# Reading a nanobody interface, mutation by mutation

The target, an RNA-binding protein from Gammaproteobacteria: MNVVIGNLPDDAKEEEIREILAEHGVPVTGIRLTNEGDATRQTAVVSLDTDHAGAEALAGMLHNRFWRGHRLRAQAMMMFTGEDKPGSD

The starting binder, a nanobody: QVQLVESGGGLVQAGGSLRLSCAASGYTSSISTEGWYRQAPGKERELVAGIQTSDGRTYYADSVKGRFTISRDNAKNTVYLQMNSLKPEDTAVYYCAAFSSGPSGASYWGQGTQVTVSS

Folding the sequences together gives this model.
Amino acid sequence: MNVVIGNLPDDAKEEEIREILAEHGVPVTGIRLTNEGDATRQTAVVSLDTDHAGAEALAGMLHNRFWRGHRLRAQAMMMFTGEDKPGSD
Amino acid sequence: QVQLVESGGGLVQAGGSLRLSCAASGYTSSISTEGWYRQAPGKERELVAGIQTSDGRTYYADSVKGRFTISRDNAKNTVYLQMNSLKPEDTAVYYCAAFSSGPSGASYWGQGTQVTVSS
């Protein structure tokens, strides 16, 4: 499951983002930072080891939070990884 | 700058109900979100329910949807968690948290209140 965090400062570091996520106890498996079309802001795609409800709740706790002078825009998204494990269903 | 005080925990039989309260004091005007978390022995803390201060939007873990309700009384700066149809697996220490929108990005946590659900 993924949470997308938009409107981050362009100088935000992965480790800072990990710190604000760690408070919520949701296991983070990866963070990818990308510039938005406006080069003054970034978007983080946060990969989580949680179900959809957990990702939505985390996004809800982050959305509209001010962080380093920016109002965060957080949204849960489903991302297919292509992992399909037949036979143990 | 913000103090959170939880109350309402206790021992209850399965199928019962409890209402937790989280009273906030201090400089609460910068708080943008509040939530309830729980931690059972030997497990990691998990987010149970959340509420946005600006629009009242609520969020729930799938395991509690339909049974728990988060709400806020803005005049009292108090957040509630109504827990119905309690199960033994709901046994945990429940923590209230509040998150600031200020430059420090401060987070505030209560002391925790024990909820024990007997079968």
């Amino acid at each position: 499951m993924n949470v997308v965090i938009g409107n981050l400062p362009d100088d935000a570091k992965e480790e800072e983002i990990r710190e604000i996520l760690a408070e919520h106890g949701v296991p983070v498996t990866g963070i990818r930072l990308t510039n938005e079309g406006d080069a003054t802001r970034q978007t983080a795609v946060v990969s989580l080891d949680t179900d959809h409800a957990g990702a939505e709740a985390l996004a809800g706790m982050l959305h509209n939070r001010f962080w380093r002078g920016h109002r965060l825009r957080a949204q849960a998204m489903m991302m297919f990884t292509g992992e399909d494990k037949p036979g143990s269903d | 700058q913000v103090q959170l005080v939880e109350s309402g925990g206790g021992l209850v039989q399965a199928g019962g109900s409890l209402r937790l309260s989280c009273a906030a004091s201090g400089y609460t005007s910068s708080i943008s979100t509040e939530g309830w978390y729980r931690q059972a022995p030997g497990k990691e803390r998990e987010l149970v329910a959340g509420i946005q201060t600006s629009d009242g939007r609520t969020y729930y873990a799938d395991s509690v949807k339909g049974r728990f309700t988060i709400s806020r009384d803005n005049a009292k700066n108090t957040v509630y968690l109504q827990m119905n149809s309690l199960k033994p697996e709901d046994t945990a220490v429940y923590y209230c948290a509040a998150f600031s929108s200020g430059p420090s990005g401060a987070s505030y946590w209560g002391q925790g209140t024990q909820v024990t659900v007997s079968s």

The site spans helical target residues, including Glu23, His24, Ala57, Gly60 and Met61, and a strand running from Asn64 to Trp67. The binder meets it with all three CDR loops and framework residues such as Tyr37 and Leu47. Numbering is sequential along each chain, with no antibody scheme applied.

Every structure and outcome here is a model's prediction, with no experiment behind it. Each mutant is built on the best design so far, the baseline, and compared with it.

## 1. Alanine in place of Thr33

The binder's Thr33, in CDR1, packs against the target's Met61 and hydrogen-bonds to its backbone. Is alanine here harmful or helpful to the complex?

Result: Helpful, by prediction, and this mutant becomes the baseline.

Ala33 loses the hydrogen bond but keeps the packing. Elsewhere, the binder's Ser32 settles against the target's Asn64, Ser100 forms a backbone-to-backbone hydrogen bond with Phe66, and the Ser101 backbone bonds to Arg71. The smaller side chain may let both loops sit closer.

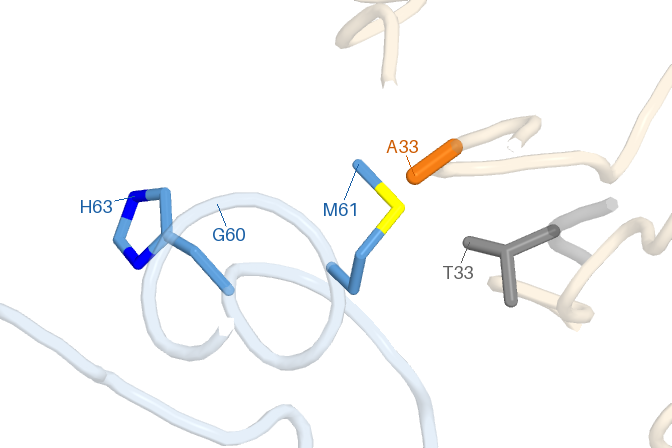
Alanine (orange) in place of Thr33 (gray), with the target's Gly60, Met61 and His63 in blue. In every panel, a dashed line is a polar contact in that particular model; the discussion ignores those that don't recur across predictions.

## 2. Tyrosine in place of Gln52

In the baseline, Gln52 of CDR2 hydrogen-bonds to the target's backbone at Gly60 and His63. How would tyrosine change engagement?

Result: It greatly weakens predicted engagement.

No reliable binding arrangement emerges. A rigid aromatic ring probably cannot reproduce the bonds made by glutamine's flexible amide.

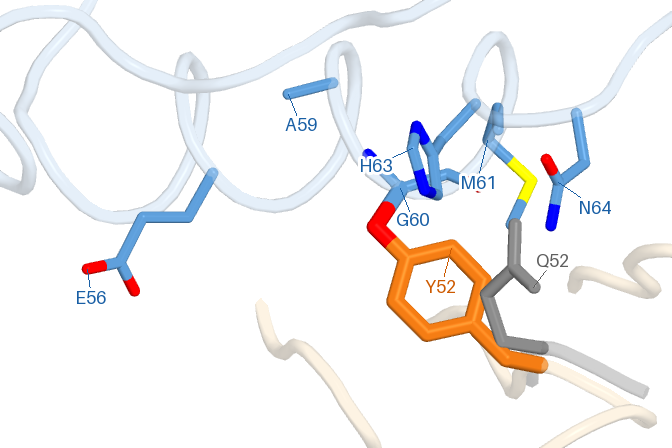
Tyrosine in place of Gln52, near the target's Gly60, Met61, His63 and Asn64.

## 3. Asparagine in place of Gly102

Gly102, in CDR3, only grazes the target's Phe66. Is asparagine a gain or a loss for binding?

Result: Seemingly a wash in the model, so the baseline keeps glycine.

Asn102 is just as peripheral. The neighboring Pro103 now packs against Phe66, without evident benefit.

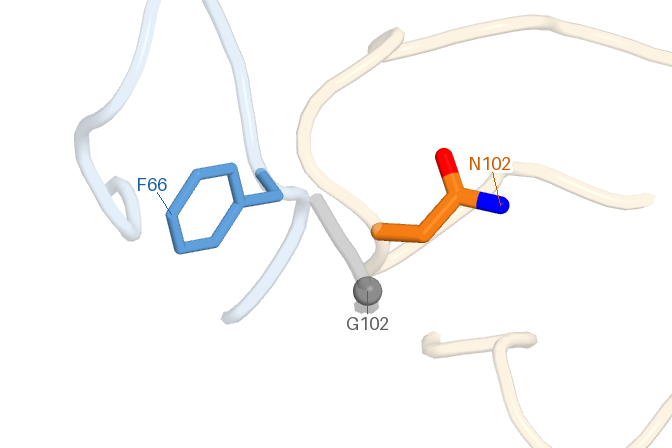
Asparagine in place of Gly102, with the target's Phe66.

## 4. Arginine in place of Ser107

Ser107, in CDR3, hydrogen-bonds to the target's Glu23. Is the arginine mutant a tighter or a looser binder?

Result: Far looser, the model predicts.

It cannot be placed on the target with confidence. Although arginine could pair with glutamate in principle, it is probably too long for a gap that serine already spans.

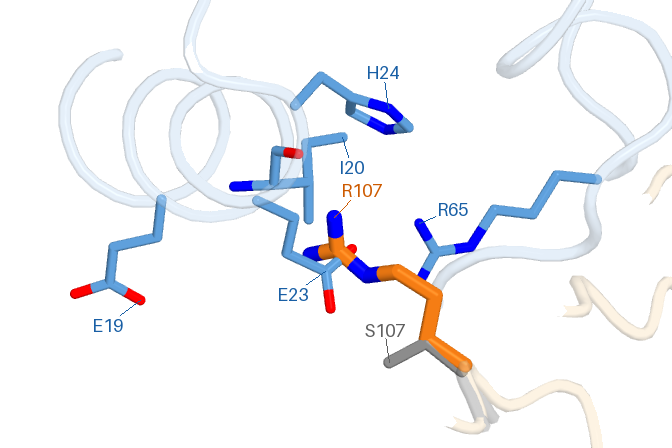
Arginine in place of Ser107, laid onto the baseline's pose near the target's Glu23, His24 and Arg65.

## 5. Alanine in place of Gly50

Gly50, in CDR2, makes only faint contact with the target's Met61. How does alanine compare with the baseline?

Result: It is expected to underperform badly.

One added methyl group leaves the complex without a dependable structure. Glycine may be providing clearance for Met61, or a backbone shape the binder needs.

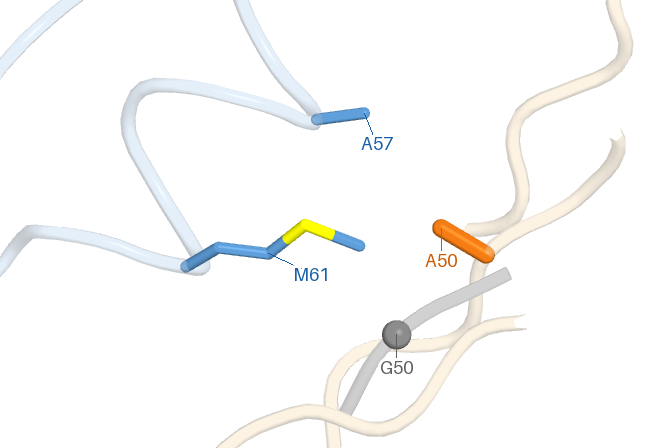
Alanine in place of Gly50, with the target's Ala57 and Met61.

## 6. Leucine in place of Tyr59

Tyr59, in CDR2, lies against the target's Glu56, Ala57 and Gly60. Should leucine go into an affinity-maturation round?

Result: Optional, since predicted binding is about the same. The baseline keeps tyrosine.

Leu59 covers Ala57 and Gly60 but no longer Glu56. The binder's Gln52 loses its bond to His63 and gains packing against Gly60. Nonpolar cover for these small helix residues seems to matter more than the ring itself.

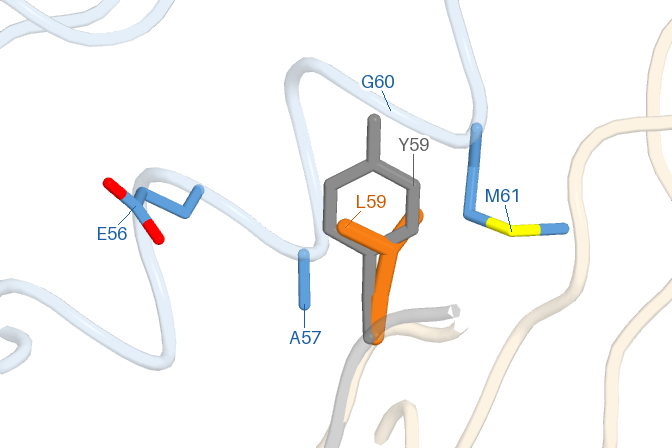
Leucine in place of Tyr59, with the target's Glu56, Ala57, Gly60 and Met61.

## 7. Leucine in place of Ser32

Ser32, in CDR1, rests against the target's Asn64. Does leucine help or harm the complex?

Result: It is predicted to do great harm.

The model finds no convincing fit. A bulky, greasy side chain is probably a poor match for this close, polar neighbor.

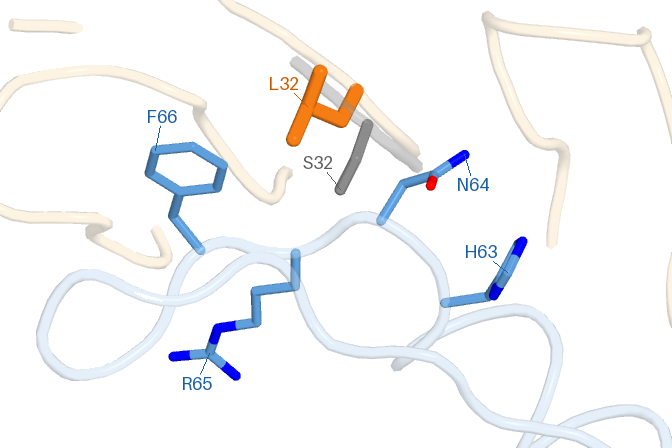
Leucine in place of Ser32, laid onto the baseline's pose beside the target's His63 through Phe66.

## 8. Glycine in place of Phe99

Phe99, in CDR3, packs against the target's His24 and Arg65. What would glycine do to engagement?

Result: It sharply weakens computed engagement.

The binder's position becomes uncertain. Removing the ring likely leaves a hollow between the target's helix and strand, and may loosen CDR3 too.

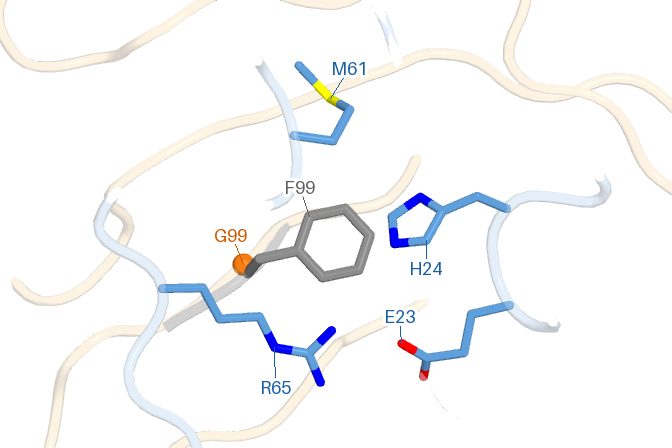
Glycine in place of Phe99, laid onto the baseline's pose with the target's His24, Met61 and Arg65.

## 9. Lysine in place of Tyr59

We return to the binder's Tyr59, which covers the target's Glu56, Ala57 and Gly60. Would you call lysine a gain or a loss?

Result: Seemingly a large loss in predicted binding.

No trustworthy complex emerges, despite the opposite charge offered by Glu56. Since leucine is tolerated, the likely problem is putting a charge over the nonpolar patch at Ala57 and Gly60.

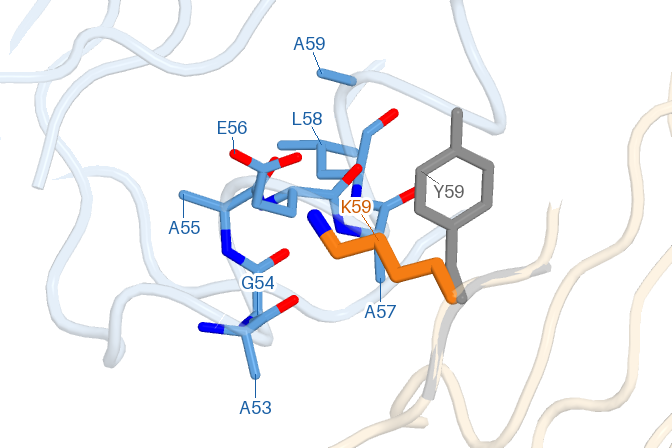
Lysine in place of Tyr59, laid onto the baseline's pose along the target's Ala53 through Ala59.

## 10. Tyrosine in place of Phe99

Tyrosine adds only a hydroxyl to the binder's Phe99, the ring against the target's His24 and Arg65. Is this mutant tighter or looser?

Result: Much looser, by prediction.

The model cannot settle on a placement. The hydroxyl may lack room or a bonding partner. Together with the glycine mutant, this suggests a space closely fitted to phenylalanine.

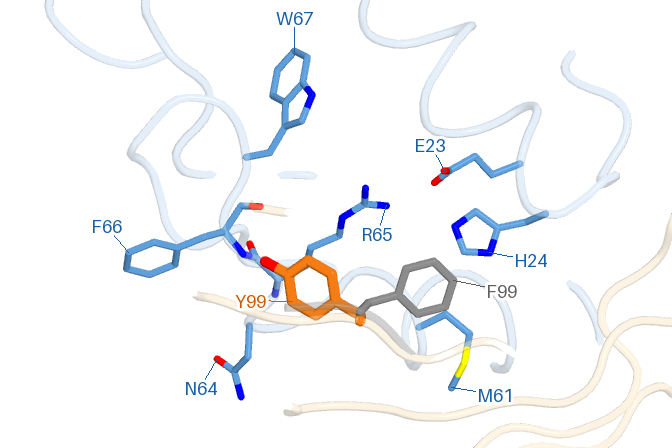
Tyrosine in place of Phe99, laid onto the baseline's pose near the target's His24, Met61 and Arg65.

## 11. Phenylalanine in place of Gly50

The binder's Gly50 just brushes the target's Met61. How does phenylalanine fare against the baseline?

Result: It is predicted to fall far short.

No credible arrangement is found. Aromatic rings often pack well with methionine, but the matching result for alanine suggests that there is little room for any side chain.

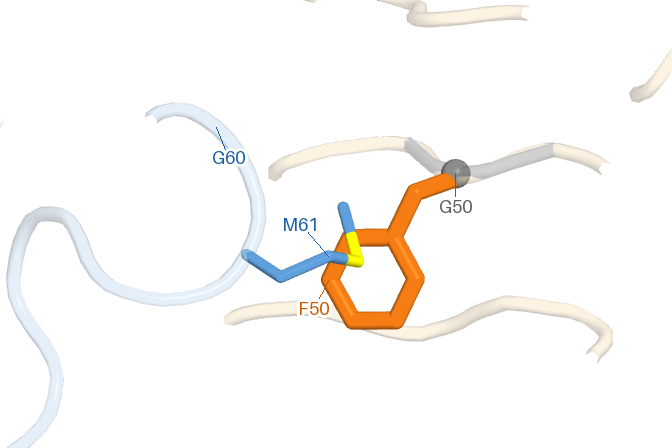
Phenylalanine in place of Gly50, laid onto the baseline's pose by the target's Gly60 and Met61.

## 12. Glutamate in place of Gln52

The binder's Gln52 bonds to the target's backbone at Gly60 and His63. Does the similarly shaped glutamate belong in a maturation round?

Result: No, it seems to undermine modelled binding severely.

Glu52 loses both bonds and hardly reaches Gly60. Glutamine can donate hydrogen bonds to backbone carbonyls, whereas charged glutamate cannot. Losing that donor would also fit the tyrosine result.

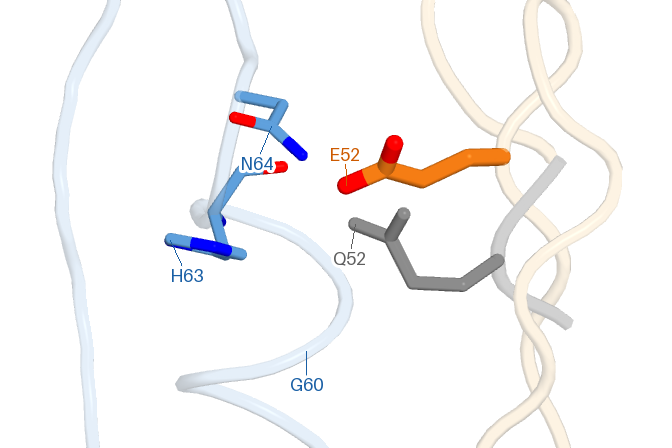
Glutamate in place of Gln52, with the target's Gly60, His63 and Asn64.

## 13. Threonine in place of Ser107

The binder's Ser107 offers its hydroxyl to the target's Glu23. Is threonine, which keeps a hydroxyl, harmful or helpful?

Result: Very harmful, according to the prediction.

The binder has no well-supported position on the target. As with arginine, extra bulk is the likely cause, though the contacts alone do not explain so large an effect from one methyl group.

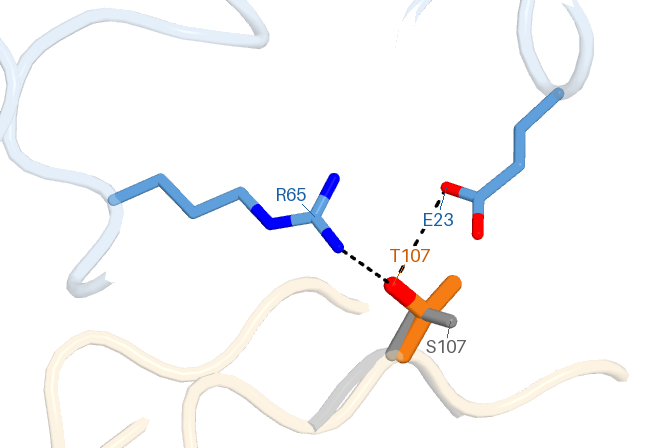
Threonine in place of Ser107, with the target's Glu23 and Arg65.

## 14. Serine in place of Gly105

In the baseline, Gly105 of CDR3 only skims the target's Arg65 and Phe66. How would serine change engagement?

Result: It strengthens predicted engagement, and this mutant, which retains Ala33, becomes the baseline.

Ser105 packs against the target's Trp67 and hydrogen-bonds to the Arg68 backbone. The binder's framework Arg45 also gains a bond to the Glu23 backbone. A small polar side chain appears to give the loop a new foothold without crowding it.

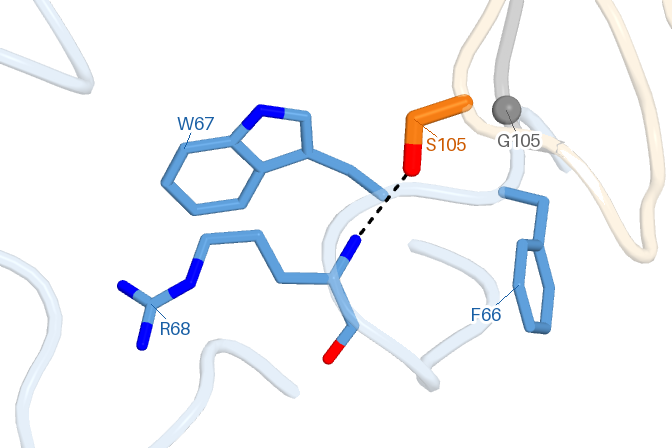
Serine in place of Gly105, with the target's Phe66, Trp67 and Arg68.

## 15. Tyrosine in place of Pro103

Pro103, in CDR3, has only glancing contact with the target's Phe66. Is tyrosine a gain or a loss?

Result: Seemingly a heavy loss in computed binding.

No dependable complex is modelled. So slight a contact explains little, but proline may hold the loop in the shape its neighbors need.

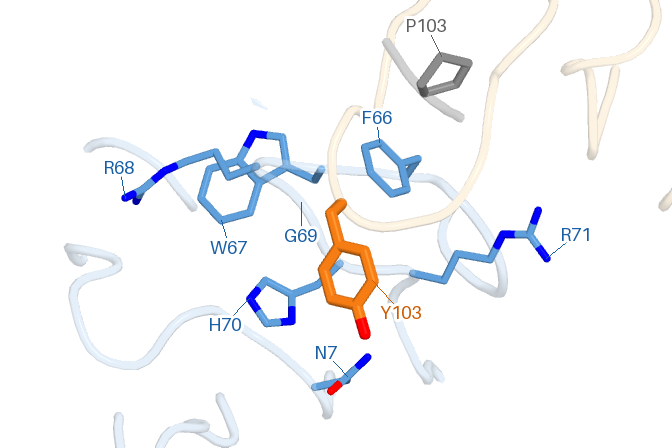
Tyrosine in place of Pro103, laid onto the baseline's pose near the target's Phe66 through Arg71.

## 16. Threonine in place of Gly102

The binder's Gly102 still sits at the fringe of the target's Phe66. Does threonine make a tighter or a looser binder?

Result: Looser, by prediction, so glycine stays.

Thr102 remains marginal, and a new hydrogen bond from the binder's Gln52 to the target's Asn64 does not account for the decline. Since asparagine is tolerated on the earlier baseline, branched threonine may disfavor a turn that glycine and asparagine adopt readily.

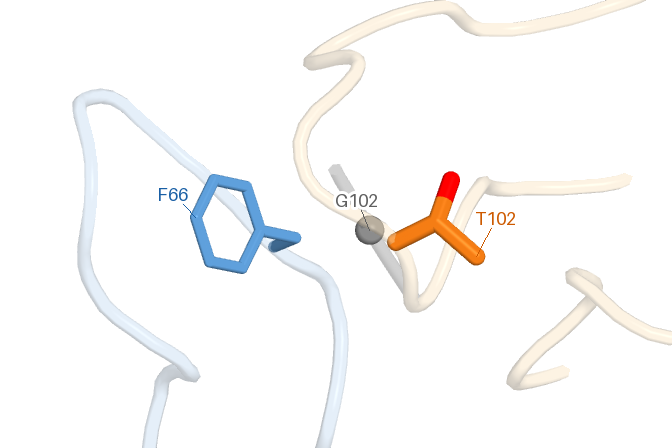
Threonine in place of Gly102, with the target's Phe66.

## What this target wants

The best design carries alanine in place of Thr33 and serine in place of Gly105: QVQLVESGGGLVQAGGSLRLSCAASGYTSSISAEGWYRQAPGKERELVAGIQTSDGRTYYADSVKGRFTISRDNAKNTVYLQMNSLKPEDTAVYYCAAFSSGPSSASYWGQGTQVTVSS

It is predicted to bind far better than the starting nanobody, although the modelled interface earns only moderate confidence.

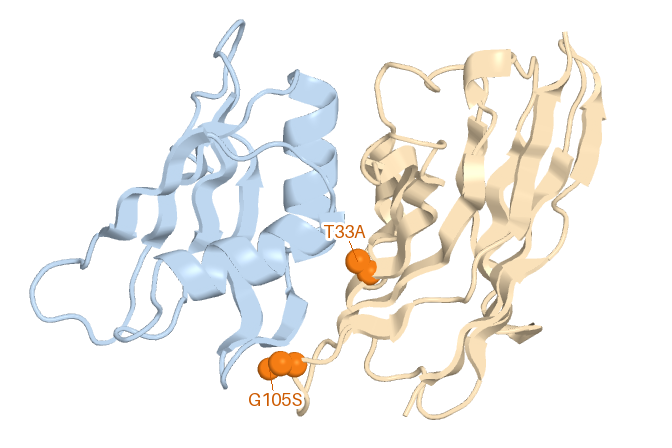
The final complex, with the target pale blue, the binder pale orange, and Ala33 and Ser105 as orange spheres.

Along the target's helix, the predictions favor small residues beside Met61, namely the binder's Ala33 and Gly50. They favor Gln52 as a hydrogen-bond donor to the backbone, and tyrosine or leucine at binder position 59 to cover Ala57 and Gly60. Phe99 supplies a nonpolar ring against the target's His24, Met61 and Arg65.

Elsewhere they favor compact polar contacts, from the binder's Ser32 to the target's Asn64, Ser105 to Trp67 and Arg68, and Ser107 to Glu23. The backbones of Ser100 and Ser101 add hydrogen bonds, with Pro103 and an unbranched residue at 102 perhaps shaping the loop.

Untested positions also contribute in the model. The binder's Tyr37 bonds to the target's His24, Leu47 packs against Ala57 and Met61, Arg45 and Trp109 meet Glu23, and Arg57 forms a salt bridge with Glu56. The binder's Asp62 lies near the target's Asp51, a possible repulsion.

The predictions argue against added bulk at binder positions 32, 50, 103 and 107, glutamate or tyrosine at 52, lysine at 59, threonine at 102, and either removing the ring at 99 or giving it a hydroxyl.